Walking a small helical binder across a DUF4433 domain, one design at a time

The target is a DUF4433 domain-containing protein from Eubacteriales, and the sequence shown may be only one domain of it. The binder is a minibinder, a single chain of 75 residues. Every structure and every outcome described here was computed from predicted interfaces; nothing was measured at the bench, so whether any of these designs really binds is unknown.

Target sequence: MTGIEDVKSQKILYHLTKFENLDSILKFGLLPRNVLLKQDKIFNDIADPNIISKRAGLANYVPFHFHPYSAFDMAVKSKHDGQTMIYICIKREYAKNNGFYVLPRHPLSDENIQLFNYDDGFNKIDWDTMKTKNRTDNYAKEVKMAECLTKTRIPANCFACIFVPSEEIKNEVEKKLKQNGIYPPFAVLVQKKWFNISGR

Starting design: DDDDDDDDETYFKIVHAFLNGDARAIKKNFRKFRSFDPSQIRALLNLLKTLPPEDMTDEEKEKLKKKLERRLKRQ

Predicted complex (target, then binder):
């Protein structure tokens, strides 16, 4: 079980990334993939090559998901096994107030996509399907991979929290927050089960 | 061990109740909370600091803060 019964009513968004990217993220903020590729010697790209080809137009955006349990997240964690992953989170209200777009369904096939403003896109998400436990239906996978997206940089002082796999990583993250002058500290939260990849 | 999964689920529910600003869910799940390690308690104290007053009054926050601090002292 995900432990999140009603994804629609939740107040945060999730961005999965490598822990090794955190120093750059704290210094420069979260940046779209195309900006990161121009800085390619500093960042390690976590995107699945197949996902990138399906999302060629989305490379200009920073992506967030509405929950941390999508099949996409599991695939990324499995592909990057042996690498420490974290979730950087923002408030949905921040996304709404800053003009983020919503992709209500993320196609598994490489097809044209339409982005909506936050309110319209949020209401177009099939929340009933989002709640289902069906993990094998392609439509359900696509709905669960709905995204909230921005073309702009997100400064680290706007993060709501960071989820980490262990106490060791929590301590390292908290040290890095101090070093970067982030002083009402948002919470750093250990959720080991979110990073425990079955099949490994 | 056998009860650890229930405590982990309770902690997870409390964390999300804080992130959602849901004071009733915070209180409800805190009553089920029997065993949080010190790191978890410190994380909840940090979440409590950032909870806006429209979600939980300063009086309610102070009561919960004291409960968390007592647990931290006991371990």
């Amino acid at each position: 079980m995900t432990g999140i019964e009603d994804v629609k009513s939740q107040k945060i968004l999730y961005h999965l990334t490598k822990f090794e990217n955190l120093d750059s993220i704290l210094k420069f903020g979260l940046l779209p993939r195309n900006v990161l590729l121009k800085q390619d010697k500093i960042f390690n790209d976590i995107a699945d090559p197949n996902i990138i080809s399906k999302r060629a137009g989305l490379a200009n955006y920073v992506p967030f998901h509405f929950h941390p349990y999508s099949a996409f997240d599991m695939a990324v964690k499995s592909k990057h096994d042996g690498q420490t992953m974290i979730y950087i989170c923002i408030k949905r209200e921040y996304a709404k107030n800053n003009g983020f777009y919503v992709l209500p369904r993320h196609p598994l096939s490489d097809e044209n996509i339409q982005l909506f403003n936050y309110d319209d896109g949020f209401n177009k998400i099939d929340w009933d399907t989002m709640k289902t436990k069906n993990r094998t239906d392609n439509y359900a996978k696509e709905v669960k991979m709905a995204e909230c997206l921005t073309k702009t940089r997100i400064p680290a002082n706007c993060f709501a929290c960071i989820f980490v796999p262990s106490e060791e990583i929590k301590n390292e993250v908290e040290k890095k927050l101090k070093q970067n002058g982030i002083y009402p500290p948002f919470a750093v939260l250990v959720q080991k089960k979110w990073f425990n990849i079955s099949g490994r | 061990d056998d009860d650890d999964d229930d405590d982990d689920e309770t902690y997870f529910k409390i964390v999300h109740a804080f992130l959602n600003g849901d004071a009733r869910a915070i209180k409800k799940n805190f009553r089920k909370f029997r065993s949080f390690d010190p790191s978890q308690i410190r994380a909840l104290l940090n979440l409590l600091k950032t909870l806006p007053p429209e979600d939980m009054t300063d009086e309610e926050k102070e009561k919960l803060k004291k409960k968390l601090e007592r647990r931290l002292k006991r371990q």

The site on the target is mixed in character. Strands supply greasy surface through Ile12, Phe163 and Leu189, and a loop running from Pro184 to Ala187 adds more. Around these sit charged residues: Lys11, Lys91 and Lys170 are positive, while Asp6 and Glu174 are negative. Trp194 offers a broad aromatic face.

In the starting model, helix 1 of the binder did most of the work. Its Phe12, Val15, His16 and Leu19 packed against the target, and Asn20 hydrogen-bonded to it. From helix 3, Ser39 hydrogen-bonded to the target's Glu167 and Lys170, and Leu47 packed on Ala187. Each design below was made from the best design so far and compared with it.

The first design carried Asn46→Phe. Residue 46 sits on helix 3, where the binder's Asn46 only grazed the target's Ala187. The edit was predicted to help binding, by a plain margin, and it was carried forward. In the model, Phe46 packed on the target's Pro185, Phe186 and Ala187. A likely reason is that a large aromatic side chain suits this greasy loop better than a small polar one.

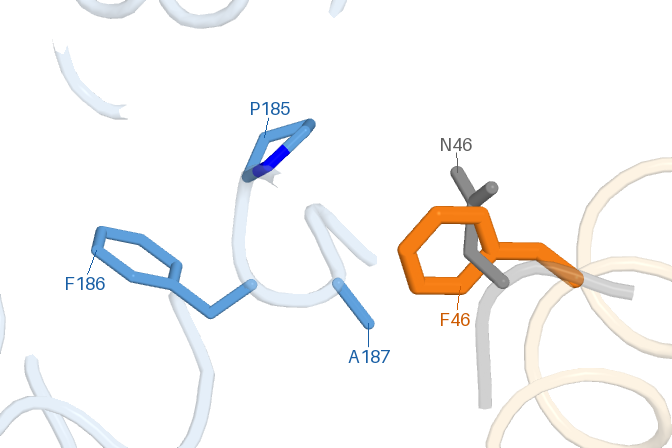
Close-up of Asn46→Phe, with the old side chain in gray, the new one in orange and the target's Pro185, Phe186 and Ala187 in blue. The close-ups each come from a single predicted structure, whose polar contacts are dashed; the text follows the consensus of the predictions, so the two can differ.

The next design combined Lys13→His + His16→Tyr, both on helix 1. The binder's Lys13 packed on the target's Gly3 and formed a salt bridge with Glu5, while His16 packed on Ile4 and Trp194 and hydrogen-bonded to Tyr14. Introducing the pair gave a large predicted decline in binding, so neither edit was kept. No trustworthy model of the new interface emerged. Histidine carries less positive charge than lysine, which may have weakened the pairing with Glu5, but the two edits cannot be separated.

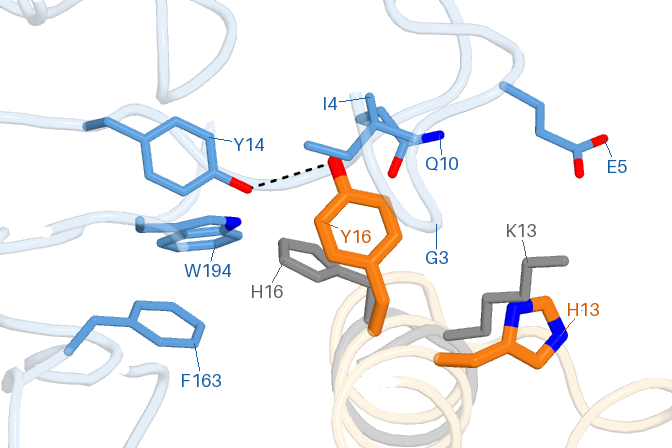
Close-up of His16→Tyr and Lys13→His, with the target's Gly3, Ile4, Glu5, Gln10, Tyr14, Phe163 and Trp194.

Asn20→Thr was then tried by itself. Near the end of helix 1, the binder's Asn20 hydrogen-bonded to the target's Gln10 and to the backbone of Lys11, and packed on both. Once the edit was made, the binder was expected to grip the target far more loosely than the best design so far, which stayed as it was. The new contacts could not be modelled reliably. Threonine lacks asparagine's amide group, so those hydrogen bonds were probably hard to replace.

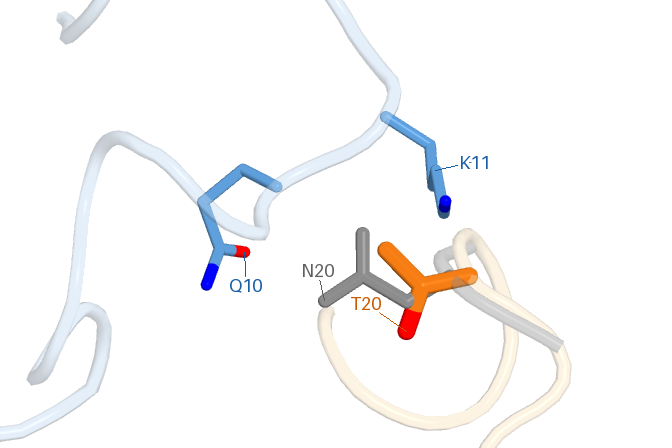
Close-up of Asn20→Thr, the variant laid onto the earlier design's pose, with the target's Gln10 and Lys11.

The following design paired Asn20→Thr + Ala43→Asp. Asn20 had the contacts just described, and Ala43, on helix 3, lightly touched the target's Lys170 and Leu189. Grafting both onto the best design so far was predicted to improve its grip, plainly, and both were carried forward. The pose shifted. Asp43 formed a salt bridge with Lys170 and packed on Leu189, though it also lay near the like-charged Glu174; Thr20 packed on Asp6. The backbones of Leu19 and the target's Lys11 became hydrogen-bonded, and the backbone of Thr50 bonded to Lys91. Since Asn20→Thr had fared badly alone, Asp43 probably mattered, most simply by placing a negative charge beside a lysine.

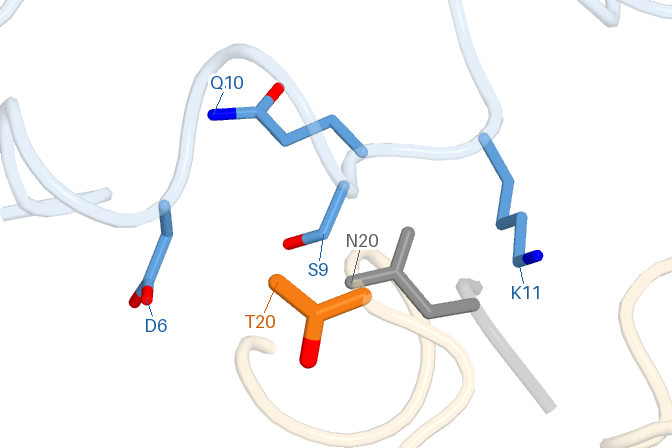
Close-up of Asn20→Thr, with the target's Asp6, Ser9, Gln10 and Lys11.

Phe46→Arg + Lys49→Arg came next, both on helix 3. The binder's Phe46 packed on the target's Pro185, Phe186 and Ala187, and Lys49 packed on Pro184. Introducing these edits was predicted to lower binding greatly, and they were dropped. The model gave no dependable picture of either arginine. Trading an aromatic ring for a charged chain may have cost greasy contact, since Lys49→Arg at least kept its charge.

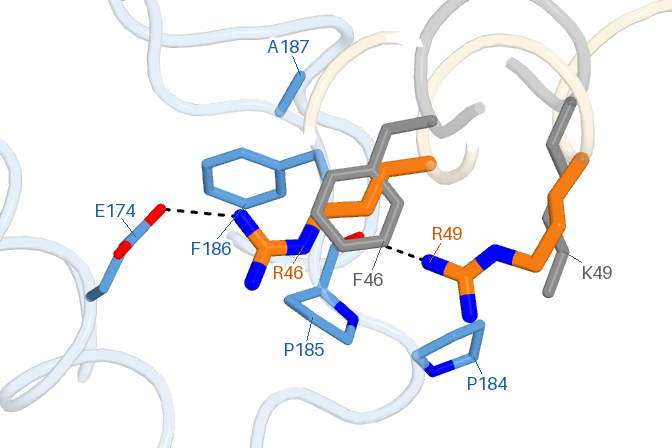
Close-up of Phe46→Arg and Lys49→Arg, with the target's Glu174, Pro184, Pro185, Phe186 and Ala187.

The next design held His16→Thr + Thr20→His. In the shifted pose, the binder's His16 hydrogen-bonded to the target's Asp6, and Thr20 packed on that same residue. When assessed, the binder was predicted to underperform the best design so far by a wide margin, and that design was retained. Where the new side chains settled is uncertain. Both edits altered the surroundings of Asp6, but the contacts do not show which did the harm.

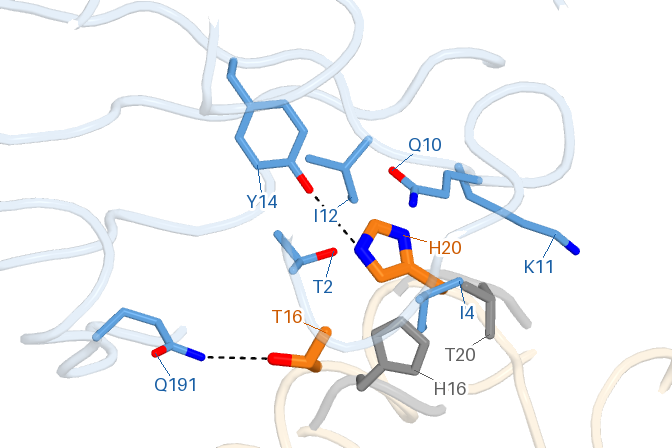
Close-up of Thr20→His and His16→Thr, with the target's Thr2, Ile4, Gln10, Lys11, Ile12, Tyr14 and Gln191.

Val15→Thr + Thr50→Leu followed. The binder's Val15, on helix 1, had slight contact with the target's Leu189, while the backbone of Thr50, at the end of helix 3, hydrogen-bonded to Lys91. Together the edits were predicted to hurt binding badly, and they were not kept. The pose moved: Thr15 packed on Leu189, but Leu50 only skimmed Pro185 and Phe186 and lost the bond to Lys91. Leu19 also lost its backbone bond to Lys11 and its packing on Ile12. Those losses may account for the result, though not for which edit caused it.

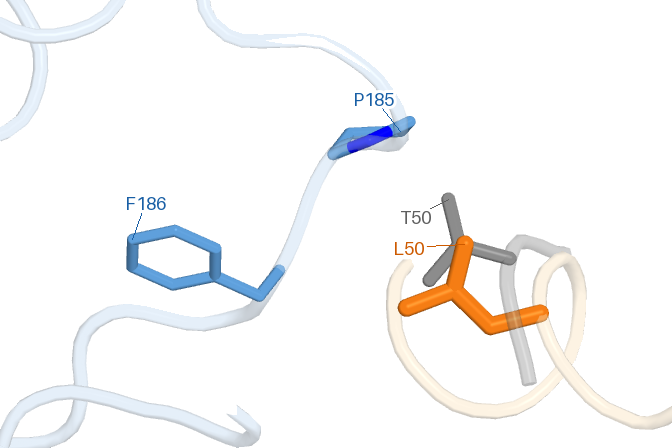
Close-up of Thr50→Leu, the old binder laid onto the new pose, with the target's Pro185 and Phe186.

Another design brought in Leu19→Phe + Lys49→Glu. On helix 1, the binder's Leu19 packed on the target's Ile12 and Phe163 and shared a backbone hydrogen bond with Lys11; Lys49 packed on Pro184. With both edits in place, the model predicted a large decline in binding, and the best design so far remained in use. No firm pose was obtained. Phenylalanine is bulkier than leucine and may not have fitted the same space, but the charge reversal at 49 could equally have contributed.

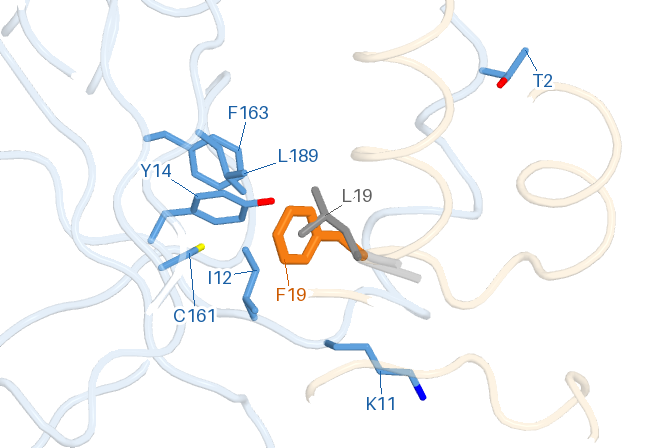
Close-up of Leu19→Phe, with the target's Thr2, Lys11, Ile12, Tyr14, Cys161, Phe163 and Leu189.

Phe18→Leu + Leu51→Met was then made. The binder's Phe18, on helix 1, lightly touched the target's Lys11, and Leu51, in the loop after helix 3, packed on Ile12 and Lys91. Once these edits were made, the binder was expected to hold the target much more loosely than before, so they were set aside. Leu18 still touched Lys11 lightly, and Met51 kept its partners while adding Lys11. Leu19 lost its packing on Phe163, but the contacts otherwise do not explain so large a drop.

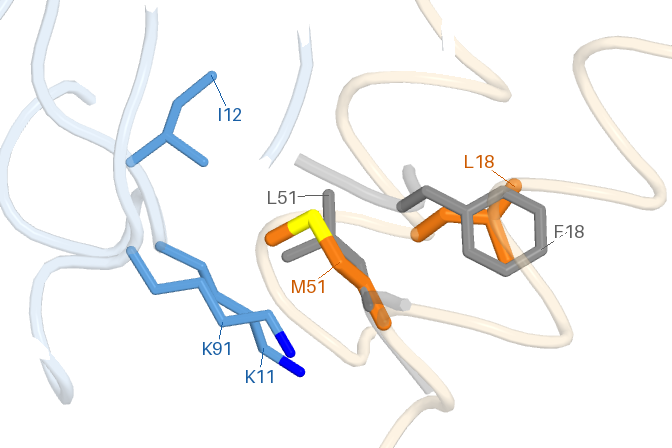
Close-up of Leu51→Met and Phe18→Leu, with the target's Lys11, Ile12 and Lys91.

The next edits were Leu47→Phe + Leu51→Asp. The binder's Leu47, on helix 3, packed on the target's Ala187 and Leu189, and Leu51 packed on Ile12 and Lys91. Grafting them onto the best design so far was predicted to loosen its grip severely, and neither was adopted. The resulting interface could not be placed with confidence. A charged aspartate is a poor match for greasy Ile12, which may be part of the reason; the share owed to Phe47 is unknown.

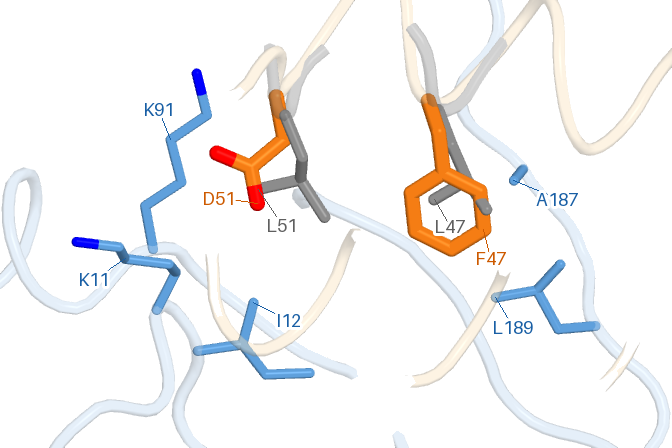
Close-up of Leu47→Phe and Leu51→Asp, the variant laid onto the earlier design's pose, with the target's Lys11, Ile12, Lys91, Ala187 and Leu189.

Phe12→Gln + Asp58→Pro came after that. The binder's Phe12, on helix 1, packed on the target's Gln191, whereas Asp58, on helix 4, had no lasting contact with the target. Introducing the two was predicted to lower binding sharply, and the earlier residues were retained. The binder took up a different pose, in which Gln12 packed on Trp194 and Pro58 still touched nothing steadily. Losing a large greasy ring at 12 may have hurt, but the proline's effect was not isolated.

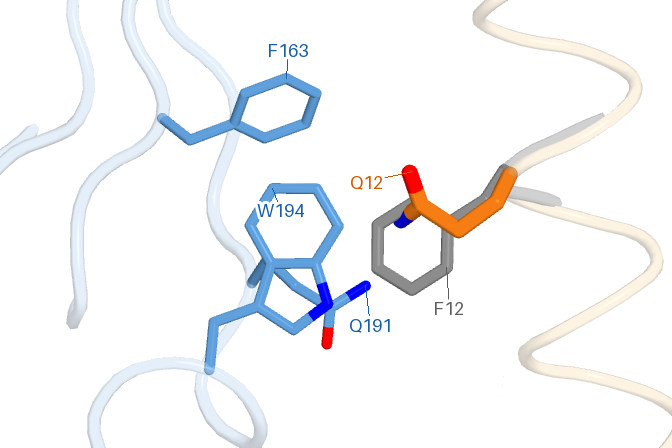
Close-up of Phe12→Gln, the old binder laid onto the new pose, with the target's Phe163, Gln191 and Trp194.

Phe46→Arg was next tested without a partner. As before, the binder's Phe46 packed on the target's Pro185, Phe186 and Ala187. Assessed this way, the binder was predicted to fall far short of the best design so far, which kept its phenylalanine. The model did not settle on a reliable position for Arg46. In this setting, the aromatic ring was probably the better match for the greasy loop.

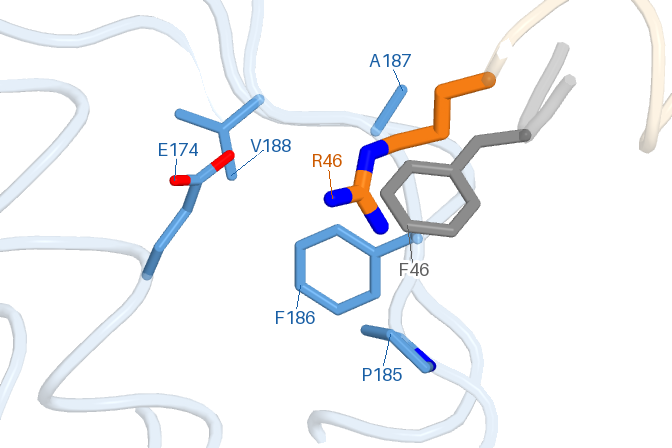
Close-up of Phe46→Arg, with the target's Glu174, Pro185, Phe186, Ala187 and Val188.

Thr50→Ile was also tested singly. The backbone of the binder's Thr50 hydrogen-bonded to the target's Lys91. The edit seemed, by prediction, to hurt binding badly, and threonine stayed. Yet Ile50 kept that backbone bond and gained packing on Ala160. Leu47 lost its packing on Ala187, which may have offset the gain, though this seems a thin explanation for a large drop.

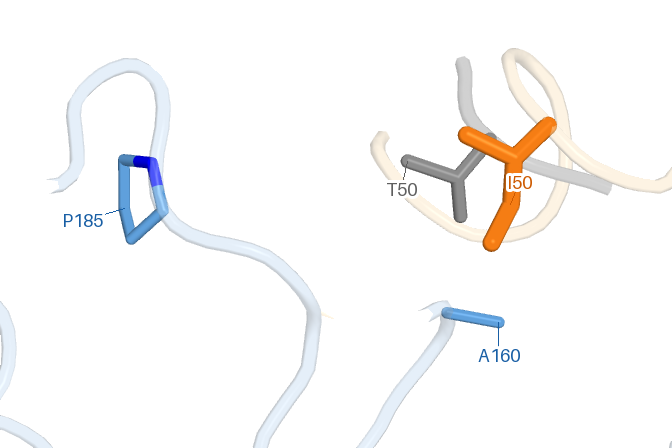
Close-up of Thr50→Ile, with the target's Ala160 and Pro185.

Leu19→Trp + Asp43→Glu was the next pair. The binder's Leu19 packed on the target's Ile12 and Phe163 and shared its backbone bond with Lys11, while Asp43 formed a salt bridge with Lys170 and packed on Leu189. Introducing both gave a steep predicted decline in binding, and both were rejected. No dependable contacts could be read from the model. Glutamate keeps aspartate's charge, so the much larger tryptophan is a plausible culprit, but an unproven one.

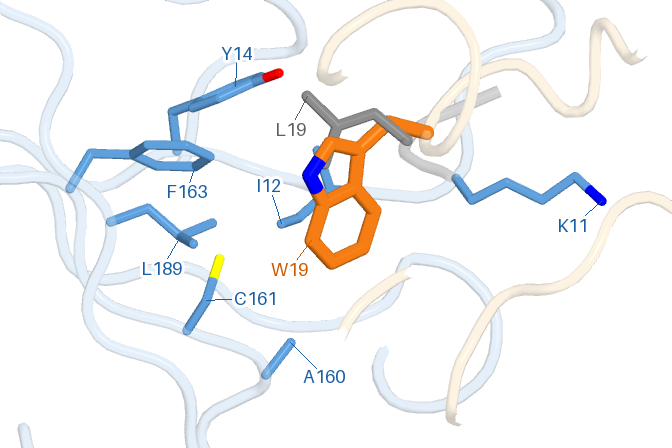
Close-up of Leu19→Trp, with the target's Lys11, Ile12, Tyr14, Ala160, Cys161, Phe163 and Leu189.

The following design joined Phe46→Arg + Thr50→Ile. Phe46 packed on the target's Pro185, Phe186 and Ala187, and the backbone of Thr50 bonded to Lys91. Once both edits were made, the binder was predicted to grip the target more tightly than the best design so far, by a plain margin, and both were carried forward. Arg46 kept all three packing partners and added a salt bridge with Glu174. Ile50 kept its backbone bond and packed on Lys91, Ala160 and Phe186. Each edit had done poorly alone, so the gain belongs to the pair; perhaps the greasy isoleucine compensated for the lost ring.

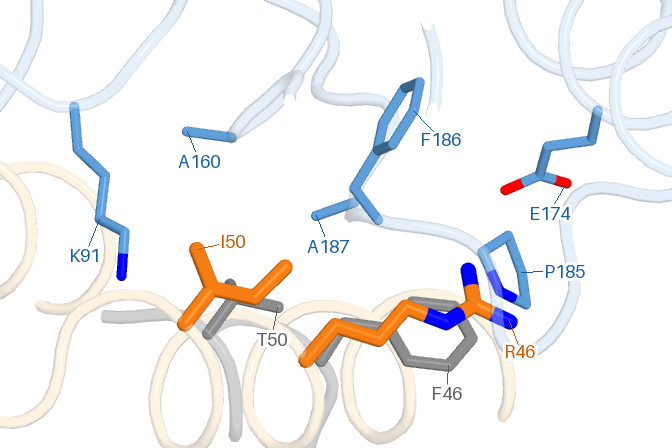
Close-up of Phe46→Arg and Thr50→Ile, with the target's Lys91, Ala160, Glu174, Pro185, Phe186 and Ala187.

Leu19→Tyr + Gly21→Leu was then introduced. The binder's Leu19 had the same packing on the target's Ile12 and Phe163 and the backbone bond to Lys11; Gly21, in the loop after helix 1, brushed Lys11. Grafted together, these edits were predicted to loosen the grip on the target greatly, and they were discarded. The new arrangement was not modelled with confidence. Tyrosine adds both bulk and a polar group where leucine had met greasy residues, a possible but unisolated cause.

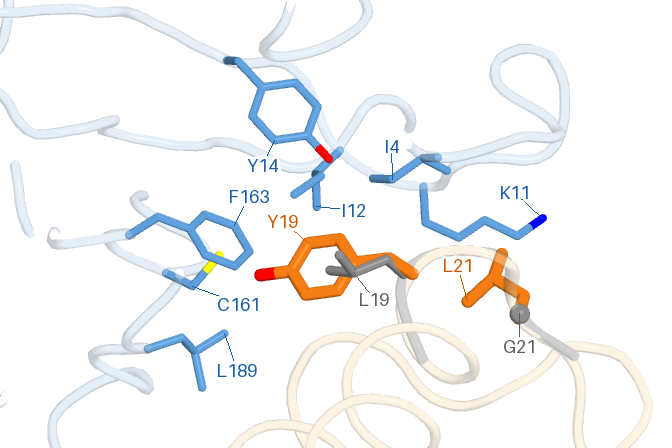
Close-up of Leu19→Tyr and Gly21→Leu, the variant laid onto the earlier design's pose, with the target's Ile4, Lys11, Ile12, Tyr14, Cys161, Phe163 and Leu189.

Arg46→Leu followed as a single edit. The binder's Arg46 formed a salt bridge with the target's Glu174 and packed on Pro185, Phe186 and Ala187. Introducing leucine was predicted to leave binding about the same, and Arg46 was kept. Leu46 lost the salt bridge but held all three packing contacts. This suggests that, with Ile50 present, contact with the loop mattered more than the charge pairing.

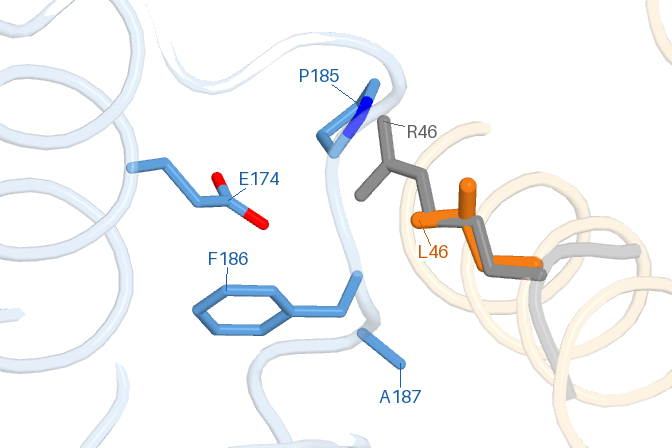
Close-up of Arg46→Leu, with the target's Glu174, Pro185, Phe186 and Ala187.

Another design carried Leu19→Glu + Leu51→Asn. The binder's Leu19 packed on the target's Ile12 and Phe163 and bonded through its backbone to Lys11, and Leu51 packed on Ile12 and Lys91. Assessed against the best design so far, the binder was predicted to do far worse, and both leucines stayed. Its contacts could not be modelled reliably. Both edits put polar groups against greasy Ile12, which probably hurt, though their separate shares are unknown.

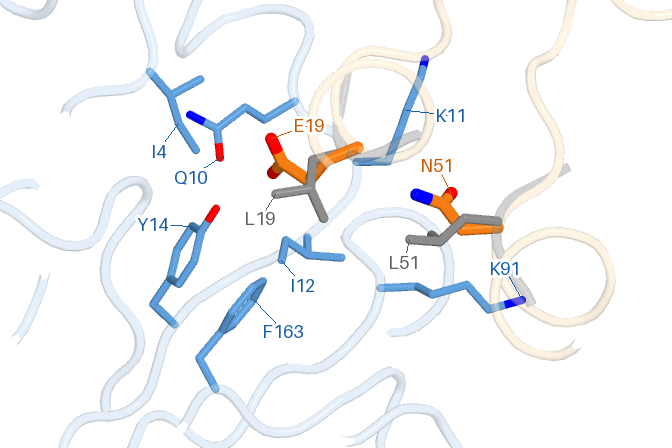
Close-up of Leu19→Glu and Leu51→Asn, the variant laid onto the earlier design's pose, with the target's Ile4, Gln10, Lys11, Ile12, Tyr14, Lys91 and Phe163.

That was the last design tried. The overall best therefore carried Asn20→Thr + Ala43→Asp + Asn46→Arg + Thr50→Ile relative to the start, and it was predicted to bind far better than the starting design.

Final design: DDDDDDDDETYFKIVHAFLTGDARAIKKNFRKFRSFDPSQIRDLLRLLKILPPEDMTDEEKEKLKKKLERRLKRQ

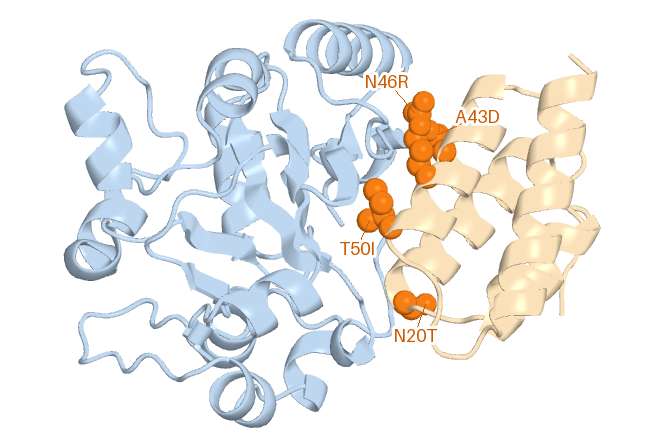
The whole final complex, with the target in pale blue, the binder in pale orange and the side chains that differ from the start as orange spheres.

What the predictions favor is a binder whose helix 3 and the loop after it meet the target with greasy side chains, framed by a few well-placed charges. At position 46, the side chain should pack along the target's Pro185, Phe186 and Ala187. Phenylalanine did this beside Thr50, and arginine or leucine did it beside Ile50, but arginine beside Thr50 fared badly. Position 50 should keep its backbone bond to Lys91; isoleucine was favored with Arg46 but not with Phe46. At position 43, aspartate suits Lys170, and it appeared to rescue Thr20, which did poorly without it.

Leucine is the safest choice at positions 19, 47 and 51, which face Ile12, Phe163, Ala187, Leu189 and the side of Lys91. Aromatic or charged replacements at 19, phenylalanine at 47, and polar residues or methionine at 51 all accompanied large predicted losses, though always alongside a second edit. The same caution applies to helix 1, where changes at Phe12, Lys13, Val15, His16 and Phe18 never helped but were never tested singly. The broadest thing to avoid is judging an edit apart from its neighbors: Thr20, Arg46 and Ile50 each looked poor alone, yet each belongs to the design predicted to be best.